Side-chain preferences of a minibinder against a BFN domain-containing protein

An arginine on one strand of the target sits where a helix, a loop and a strand of the binder converge, offering both a backbone hydrogen bond and a charged side chain. The target is a BFN domain-containing protein from a Planctomycetota bacterium, and its partner is a 93-residue minibinder. All structures and outcomes described here are computational predictions, untested by experiment.

Target sequence: MSQFIEVELVRVVVHERNDQQVIGLQERGGERSFPIVIGTNEAFEIHRKITGIESQRPLTHDLIGNLLRACDASVERVVISDLRGGTFYAVIVIQLASGDSVEVDSRPSDAIALSVQSGCPIYASEQVFEELGRPPE

Starting binder sequence: RRERIRVVRVEVAAMTPARYEAMKAELARLADTDPRADVLLRILAFVEEAERRTGDTERALDTARRFYAVFFPDRLPPPSDGDEAVRETIIDV

Predicted complex (target, then binder):
Amino acid sequence: MSQFIEVELVRVVVHERNDQQVIGLQERGGERSFPIVIGTNEAFEIHRKITGIESQRPLTHDLIGNLLRACDASVERVVISDLRGGTFYAVIVIQLASGDSVEVDSRPSDAIALSVQSGCPIYASEQVFEELGRPPE
Amino acid sequence: RRERIRVVRVEVAAMTPARYEAMKAELARLADTDPRADVLLRILAFVEEAERRTGDTERALDTARRFYAVFFPDRLPPPSDGDEAVRETIIDV
Repeated sequence: MSQFIEVELVRVVVHERNDQQVIGLQERGGERSFPIVIGTNEAFEIHRKITGIESQRPLTHDLIGNLLRACDASVERVVISDLRGGTFYAVIVIQLASGDSVEVDSRPSDAIALSVQSGCPIYASEQVFEELGRPPE
Repeated sequence: RRERIRVVRVEVAAMTPARYEAMKAELARLADTDPRADVLLRILAFVEEAERRTGDTERALDTARRFYAVFFPDRLPPPSDGDEAVRETIIDV
């Protein structure tokens, strides 16, 4: 039984002179959604990948994808796995050439950039939605 | 990547305490029919707690405005005379 909800990236809000930016994720086929604060570099990478802007040299997330491909591995899915103290946590699930999967701890911003790049699905754990529904103390 | 991706550059009014309270009242009305408003109200509790701990009201107001822009970009007020303006890029995916 899955305790994960598939979500989609639906919006990126960028303030050019701020060191933090915001993205919005929304439950696929549903109405639950939440924002995540991310860094400016990660926001620009997500924007570049969404709009299809190519660079002459591989950028960091491009390099990560190239390394996985060279090892016959791929990003299977990414998961916004927890919300603790107002901070979101994520994992990247990698499928190895053997068929085994491994989880890699990640910032949500990096995980989402890799999802946009690879086309893999994004999930949020039910625990994230439970925390979002929790009254403030 | 998708032909529906829309990129808009806008100027919006900076969030003030009065606008913040008006925004929360609007969200409370919307929460009856829009679950995004209810989630945003709950996330703003994290912003308010951070403000209480740090005393940094300007950061809290700016964060609140940006969270609001994620869910309700078409409701952002334009700056008028006397308003501090904020320039944002909004990307609908």

That arginine is target Arg11. In the starting design, the binder's second strand pairs with the target strand that carries it, while the second and third helices cover a largely nonpolar surface around target Val22, Pro35 and Leu132. Each step alters the working design, meaning the best variant so far, and is compared with it.

The first step changes binder Arg36 to Trp, Val70 to Ile and Arg87 to Asn, and the variant greatly underperforms in silico. Val70 originally rests against target Val13, Val22 and Ile23, whereas both arginines only graze the target. The variant cannot be placed reliably, so its contacts offer no explanation.

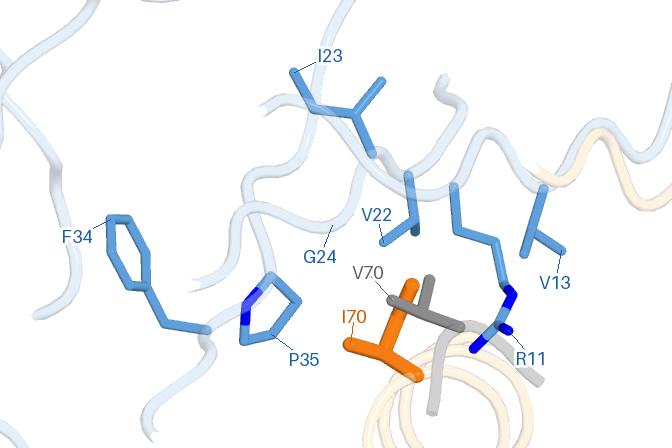
Binder Val70 to Ile near target Val13, Val22 and Ile23, with the old side chain gray, the new one orange and target residues blue. These views use one predicted model apiece and draw its polar contacts as dashes; a bond that most other predictions lack is treated as absent in the text.

Changing binder Ile5 to Arg, Arg66 to Leu and Ile90 to Val leaves predicted affinity about the same. Positions 5 and 90 keep their respective target partners, Ile50 and Arg11. Leu66 gives up a hydrogen bond to the backbone of target Gln20 but touches His15, Asn18 and Val22, suggesting that this bond is dispensable. The substitutions are not retained.

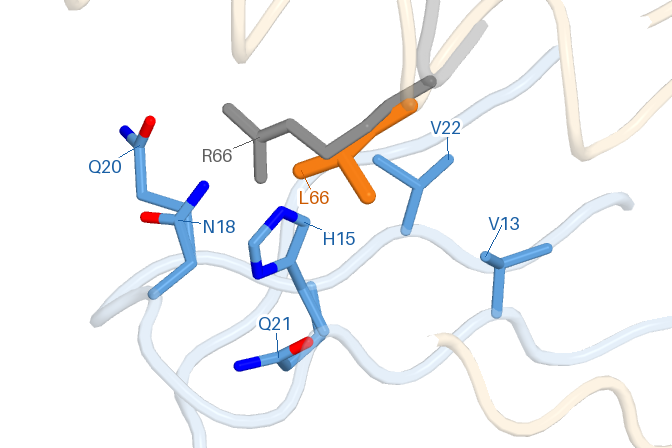
Binder Arg66 to Leu among target His15, Asn18, Gln20 and Val22.

Next, binder Met23 to Lys, Val70 to Phe and Glu88 to Leu are together predicted to impair binding. Of the original residues, only Val70 is firmly in the interface: Met23 has no lasting target contact, and Glu88 merely brushes target Val13 to His15. Without a dependable model of the new complex, the cause remains open, and the starting design stands.

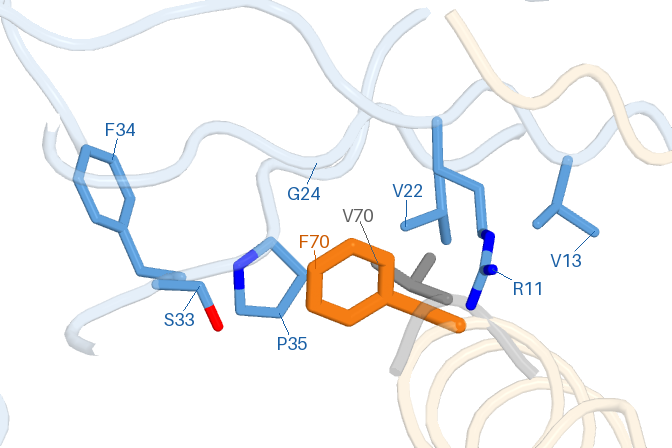
Binder Val70 to Phe, shown with target Arg11, Val22 and Pro35.

With the single substitution of binder Phe67 to Leu, predicted affinity increases greatly. Both side chains reach from the third helix to target Val22, Pro35 and Val37, so the smaller, more flexible leucine may simply fit this nonpolar patch better. On the second helix, binder Arg42 also gains a salt bridge to target Glu131, a hydrogen bond to its backbone and contact with Leu132. Leu67 enters the working design.

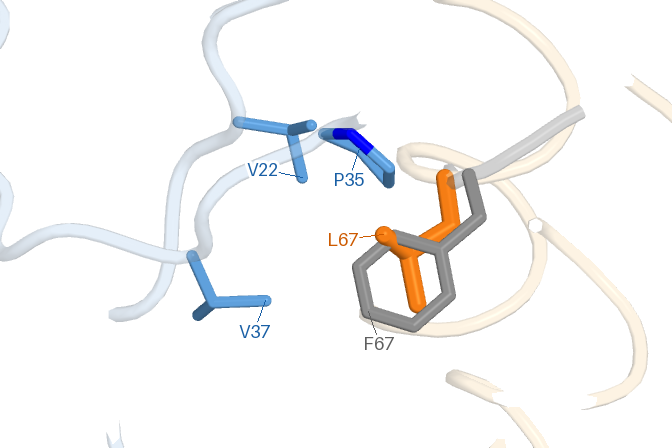
Binder Phe67 to Leu against target Val22, Pro35 and Val37.

The combination of binder Glu3 to Arg, Ile43 to Met and Arg66 to Ala is predicted to improve binding. Position 3 makes no stable contact, and Met43 meets the same target residues as isoleucine: Pro35, Phe88 and Leu132. Ala66 keeps only target Val22 of the arginine's partners, while binder Glu58, Asp62 and Thr63 gain contacts with target Arg17, His15 and Asn18, respectively. Less bulk may let the third helix settle against this loop, although no substitution is isolated. All three are carried forward.

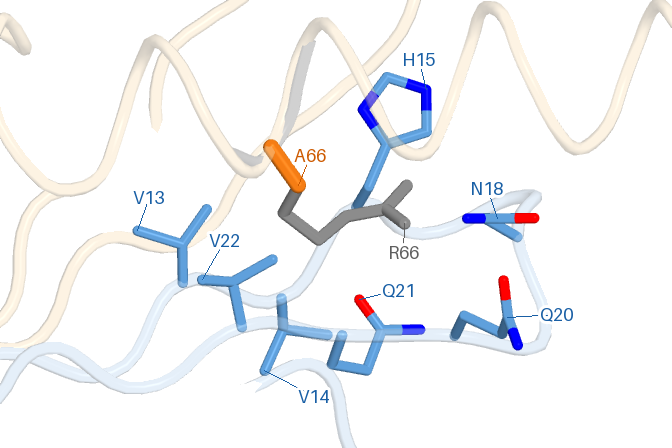
Binder Arg66 to Ala beside target His15, Asn18, Gln20 and Val22.

Binder Val70 to Glu is predicted to be harmful and is not kept. The backbone hydrogen bond to target Arg11 survives, as does contact with Val13 and Val22, and the side chain now reaches Gly24. The likely cost is that of removing a carboxylate from water and placing it against nonpolar groups.

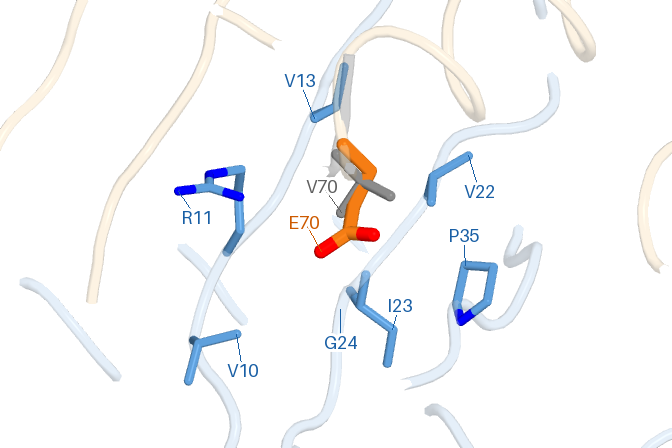
Binder Val70 to Glu with target Arg11, Val13, Val22 and Gly24.

When the binder takes Arg59 to Pro, Thr63 to Tyr and Glu84 to Ser, predicted affinity decreases sharply. Salt bridges from Arg59 to target Asp19 and from Glu84 to target Arg17 disappear. Tyr63 still hydrogen-bonds to target Gln20 but loses Asn18 and Val37. Weaker polar anchoring is a plausible cause, perhaps compounded by proline disturbing the third helix.

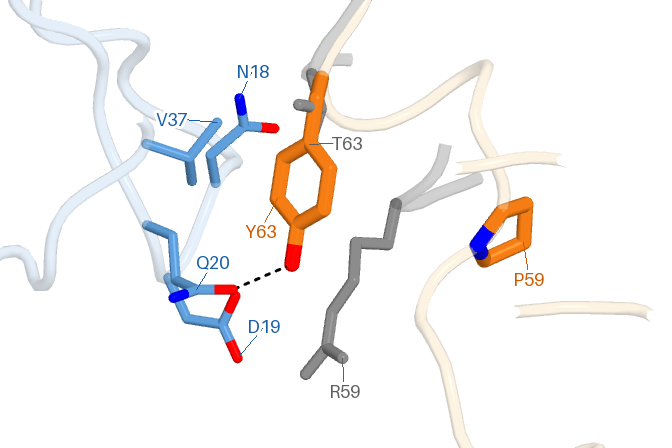
Binder Thr63 to Tyr and Arg59 to Pro near target Asn18, Asp19, Gln20 and Val37.

On its own, binder Met43 to Leu underperforms in silico. Leucine touches the same target residues, Pro35, Phe88 and Leu132, so the local contacts do not explain the result. Unbranched methionine may adapt better to this surface, and the loss of the distant salt bridge between binder Glu58 and target Arg17 hints at a shift in seating.

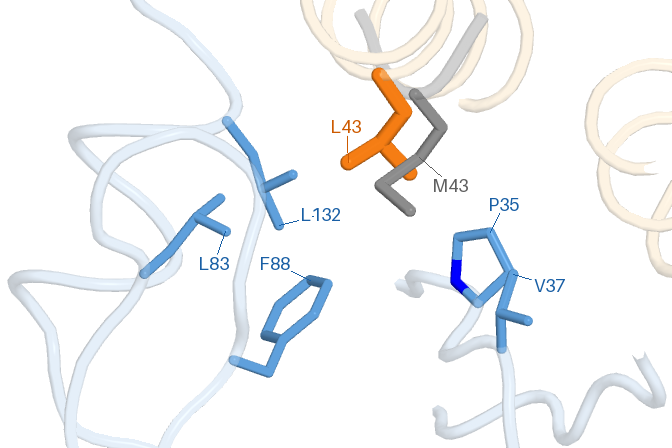
Binder Met43 to Leu facing target Pro35, Phe88 and Leu132.

A step combining binder Ile5 to Thr, Arg36 to Ala and Asp62 to Glu is predicted to impair binding. Thr5 stays against target Ile50, while Ala36 nearly loses Ser33. Asp62 hydrogen-bonds to target His15 and pairs with Arg17, but Glu62 touches only Asn18. Since the charge is unchanged, side-chain length may matter here, though the other substitutions could contribute.

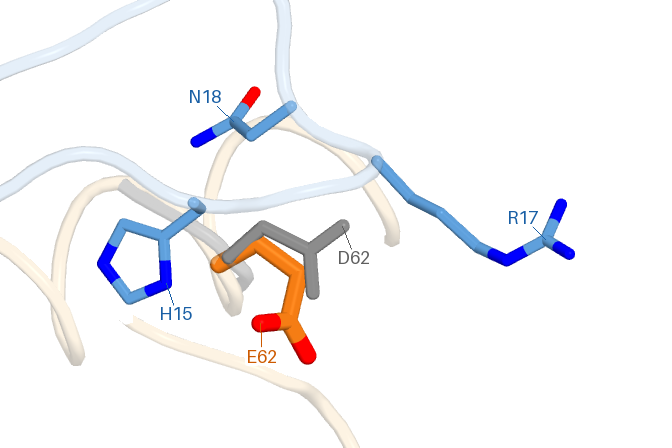
Binder Asp62 to Glu alongside target His15, Arg17 and Asn18.

Binder Val39 to His, Met43 to Glu and Asp62 to Leu are jointly predicted to be very harmful. His39 gains a hydrogen bond to the backbone of target Ser33, but Glu43 puts a charge among nonpolar Pro35, Phe88 and Leu132. Leu62 forfeits the polar links to target His15 and Arg17. Either mismatch could outweigh the new bond.

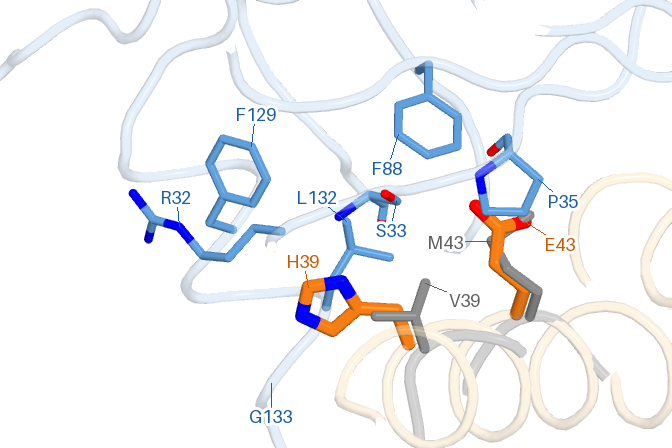
Binder Val39 to His and Met43 to Glu with target Ser33, Pro35, Phe88 and Leu132.

Binder Arg3 to Lys is predicted to be harmless, though it brings no gain. Neither side chain engages the target consistently from this loop, and the charge is preserved. The working design keeps Arg3.

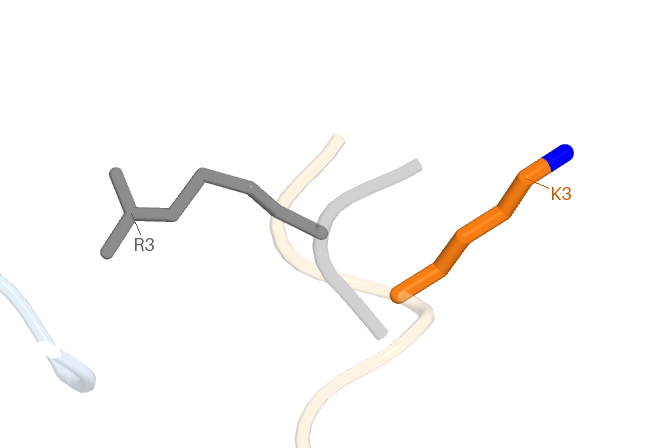
Binder Arg3 to Lys, with the old binder overlaid on the new pose and no target residue near enough to draw.

Substituting binder Asp62 to Thr, Pro73 to Lys and Asp92 to Ser decreases predicted affinity. Thr62 hydrogen-bonds to target Asn18 but lacks the salt bridge to Arg17, and Ser92 replaces the salt bridge to target Arg11 with a hydrogen bond. Lys73 lies against that same arginine, as proline did. Removing two acids and adding a base probably suits these positive residues poorly.

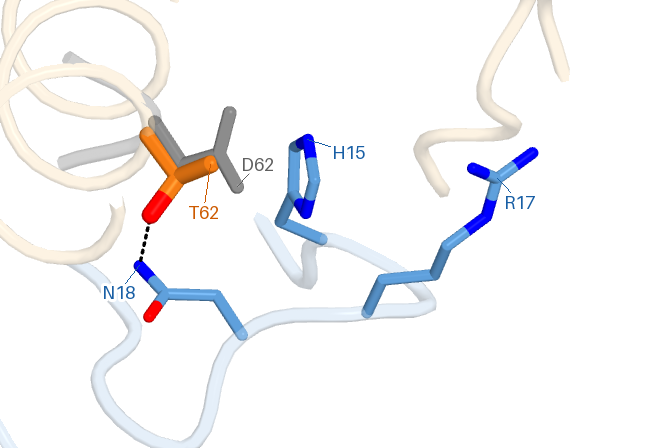
Binder Asp62 to Thr near target His15, Arg17 and Asn18.

The variant with binder Arg65 to Leu, Val70 to Phe and Glu88 to Leu outperforms the working design in silico and replaces it. Both leucines lie against target His15, although position 88 loses its hydrogen bond there. Phe70 keeps the backbone bond to target Arg11, leaves Val13 and spreads across Gly24, Ser33, Phe34 and Pro35, partly taking over from binder Phe71. Broader nonpolar coverage may help. However, Phe70 and Leu88 also appeared in the unfavorable step with Lys23, before Leu67 and Ala66 were present, so their value seems to depend on the surrounding sequence.

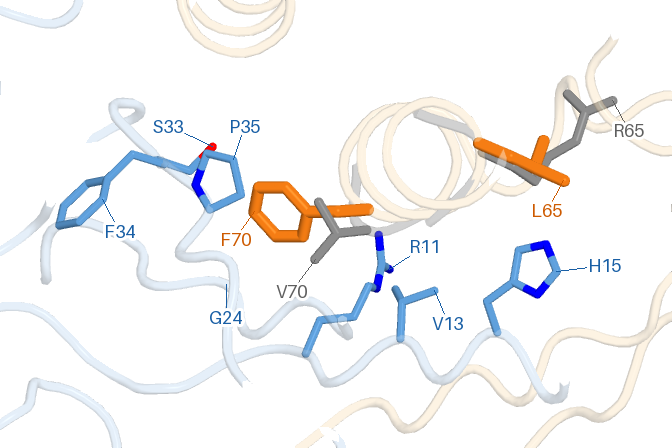
Binder Val70 to Phe and Arg65 to Leu with target His15, Gly24, Ser33, Phe34 and Pro35.

Binder Leu65 to Phe, Phe70 to His and Ile90 to Ala are predicted to impair binding severely. Phe65 hardly reaches target His15, the more polar His70 loses target Ser33 and Phe34, and Ala90 no longer supports target Arg11. Packing thins at all three sites, so the loss cannot be assigned to one.

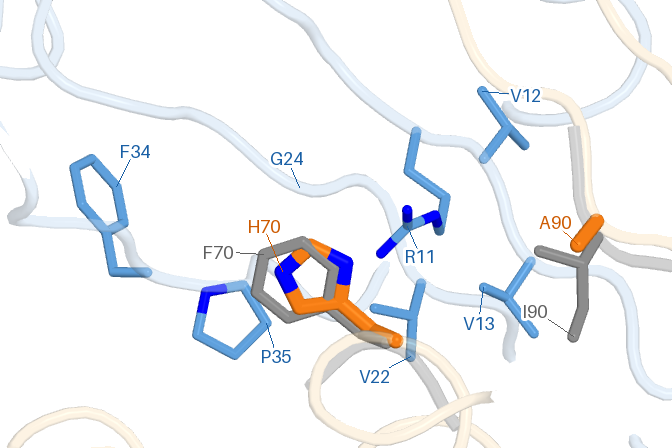
Binder Phe70 to His and Ile90 to Ala near target Arg11, Val12, Val22 and Pro35.

With binder Phe46 to Gln, Glu58 to Asn and Arg87 to Lys, predicted affinity is essentially unchanged, and the working design stays. Gln46 retains target Gly86 but loses Leu83 and Gly85, and Asn58 drops the salt bridge to target Arg17, suggesting that these contacts are secondary. Lys87 preserves the bond to target Glu16, which runs between backbones.

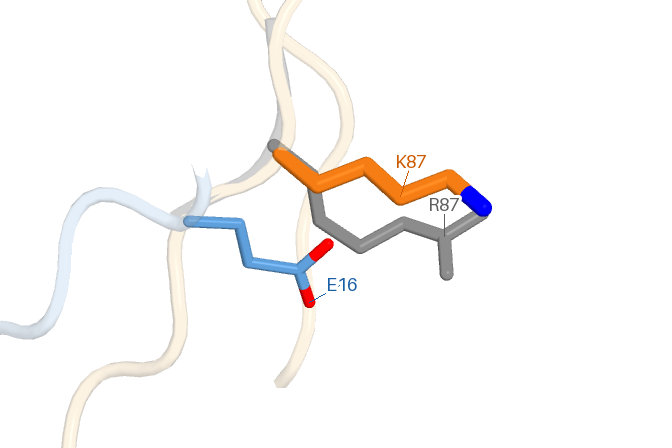
Binder Arg87 to Lys beside target Glu16.

The set of binder Arg42 to Tyr, Leu88 to Tyr and Thr89 to Phe underperforms in silico. Tyr42 hydrogen-bonds to target Glu131 but loses the salt bridge there and the bond to the backbone of Arg134. Tyr88 adds contact with target Val13, and Phe89 maintains strand pairing with target Val14. Losing the arginine is a reasonable, though unisolated, explanation.

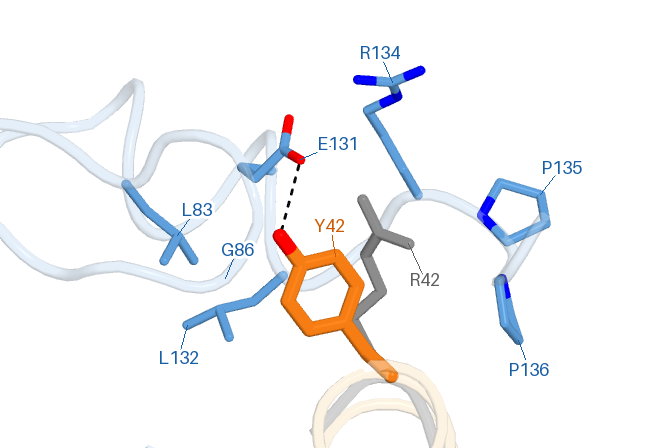
Binder Arg42 to Tyr among target Leu83, Glu131, Leu132 and Arg134.

The best design overall carries Glu3 to Arg, Ile43 to Met, Arg65 to Leu, Arg66 to Ala, Phe67 to Leu, Val70 to Phe and Glu88 to Leu. It greatly outperforms the starting design in silico, and its interface is predicted with confidence.

Final binder sequence: RRRRIRVVRVEVAAMTPARYEAMKAELARLADTDPRADVLLRMLAFVEEAERRTGDTERALDTALALYAFFFPDRLPPPSDGDEAVRLTIIDV

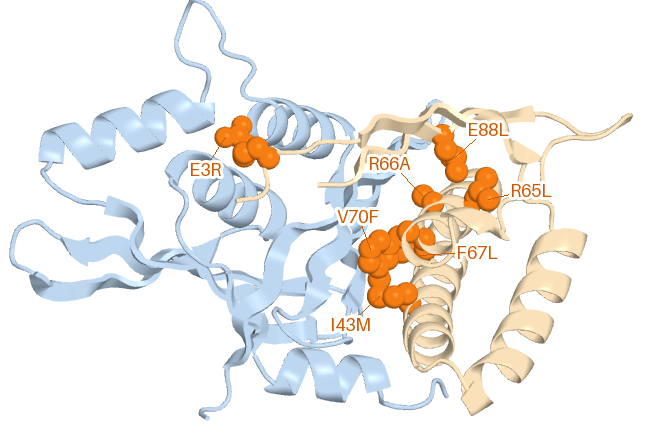
The final complex, with the target pale blue, the binder pale orange and side chains that differ from the start as orange spheres.

The predictions favor a binder that pairs its backbone with target Val10, Val12, Val14 and Glu16 and covers the adjoining surface with well-fitted nonpolar side chains. The clearest preferences are leucine over phenylalanine at binder position 67, against target Val22, Pro35 and Val37, and methionine over leucine at 43, against target Pro35, Phe88 and Leu132. Grouped substitutions also support alanine at binder position 66 and, in this background, phenylalanine at 70 with leucines at 65 and 88.

Around this core, the predictions favor complementary charges, although the evidence again comes from grouped changes: binder Asp62 and Glu84 for target Arg17, Asp92 for target Arg11, Arg59 for target Asp19 and Arg42 for target Glu131. Binder positions 3, 46 and 58 appear more tolerant. The predictions argue against glutamate at binder position 70 and probably 43, against proline within the third helix, and against replacing Asp62, even with another acid.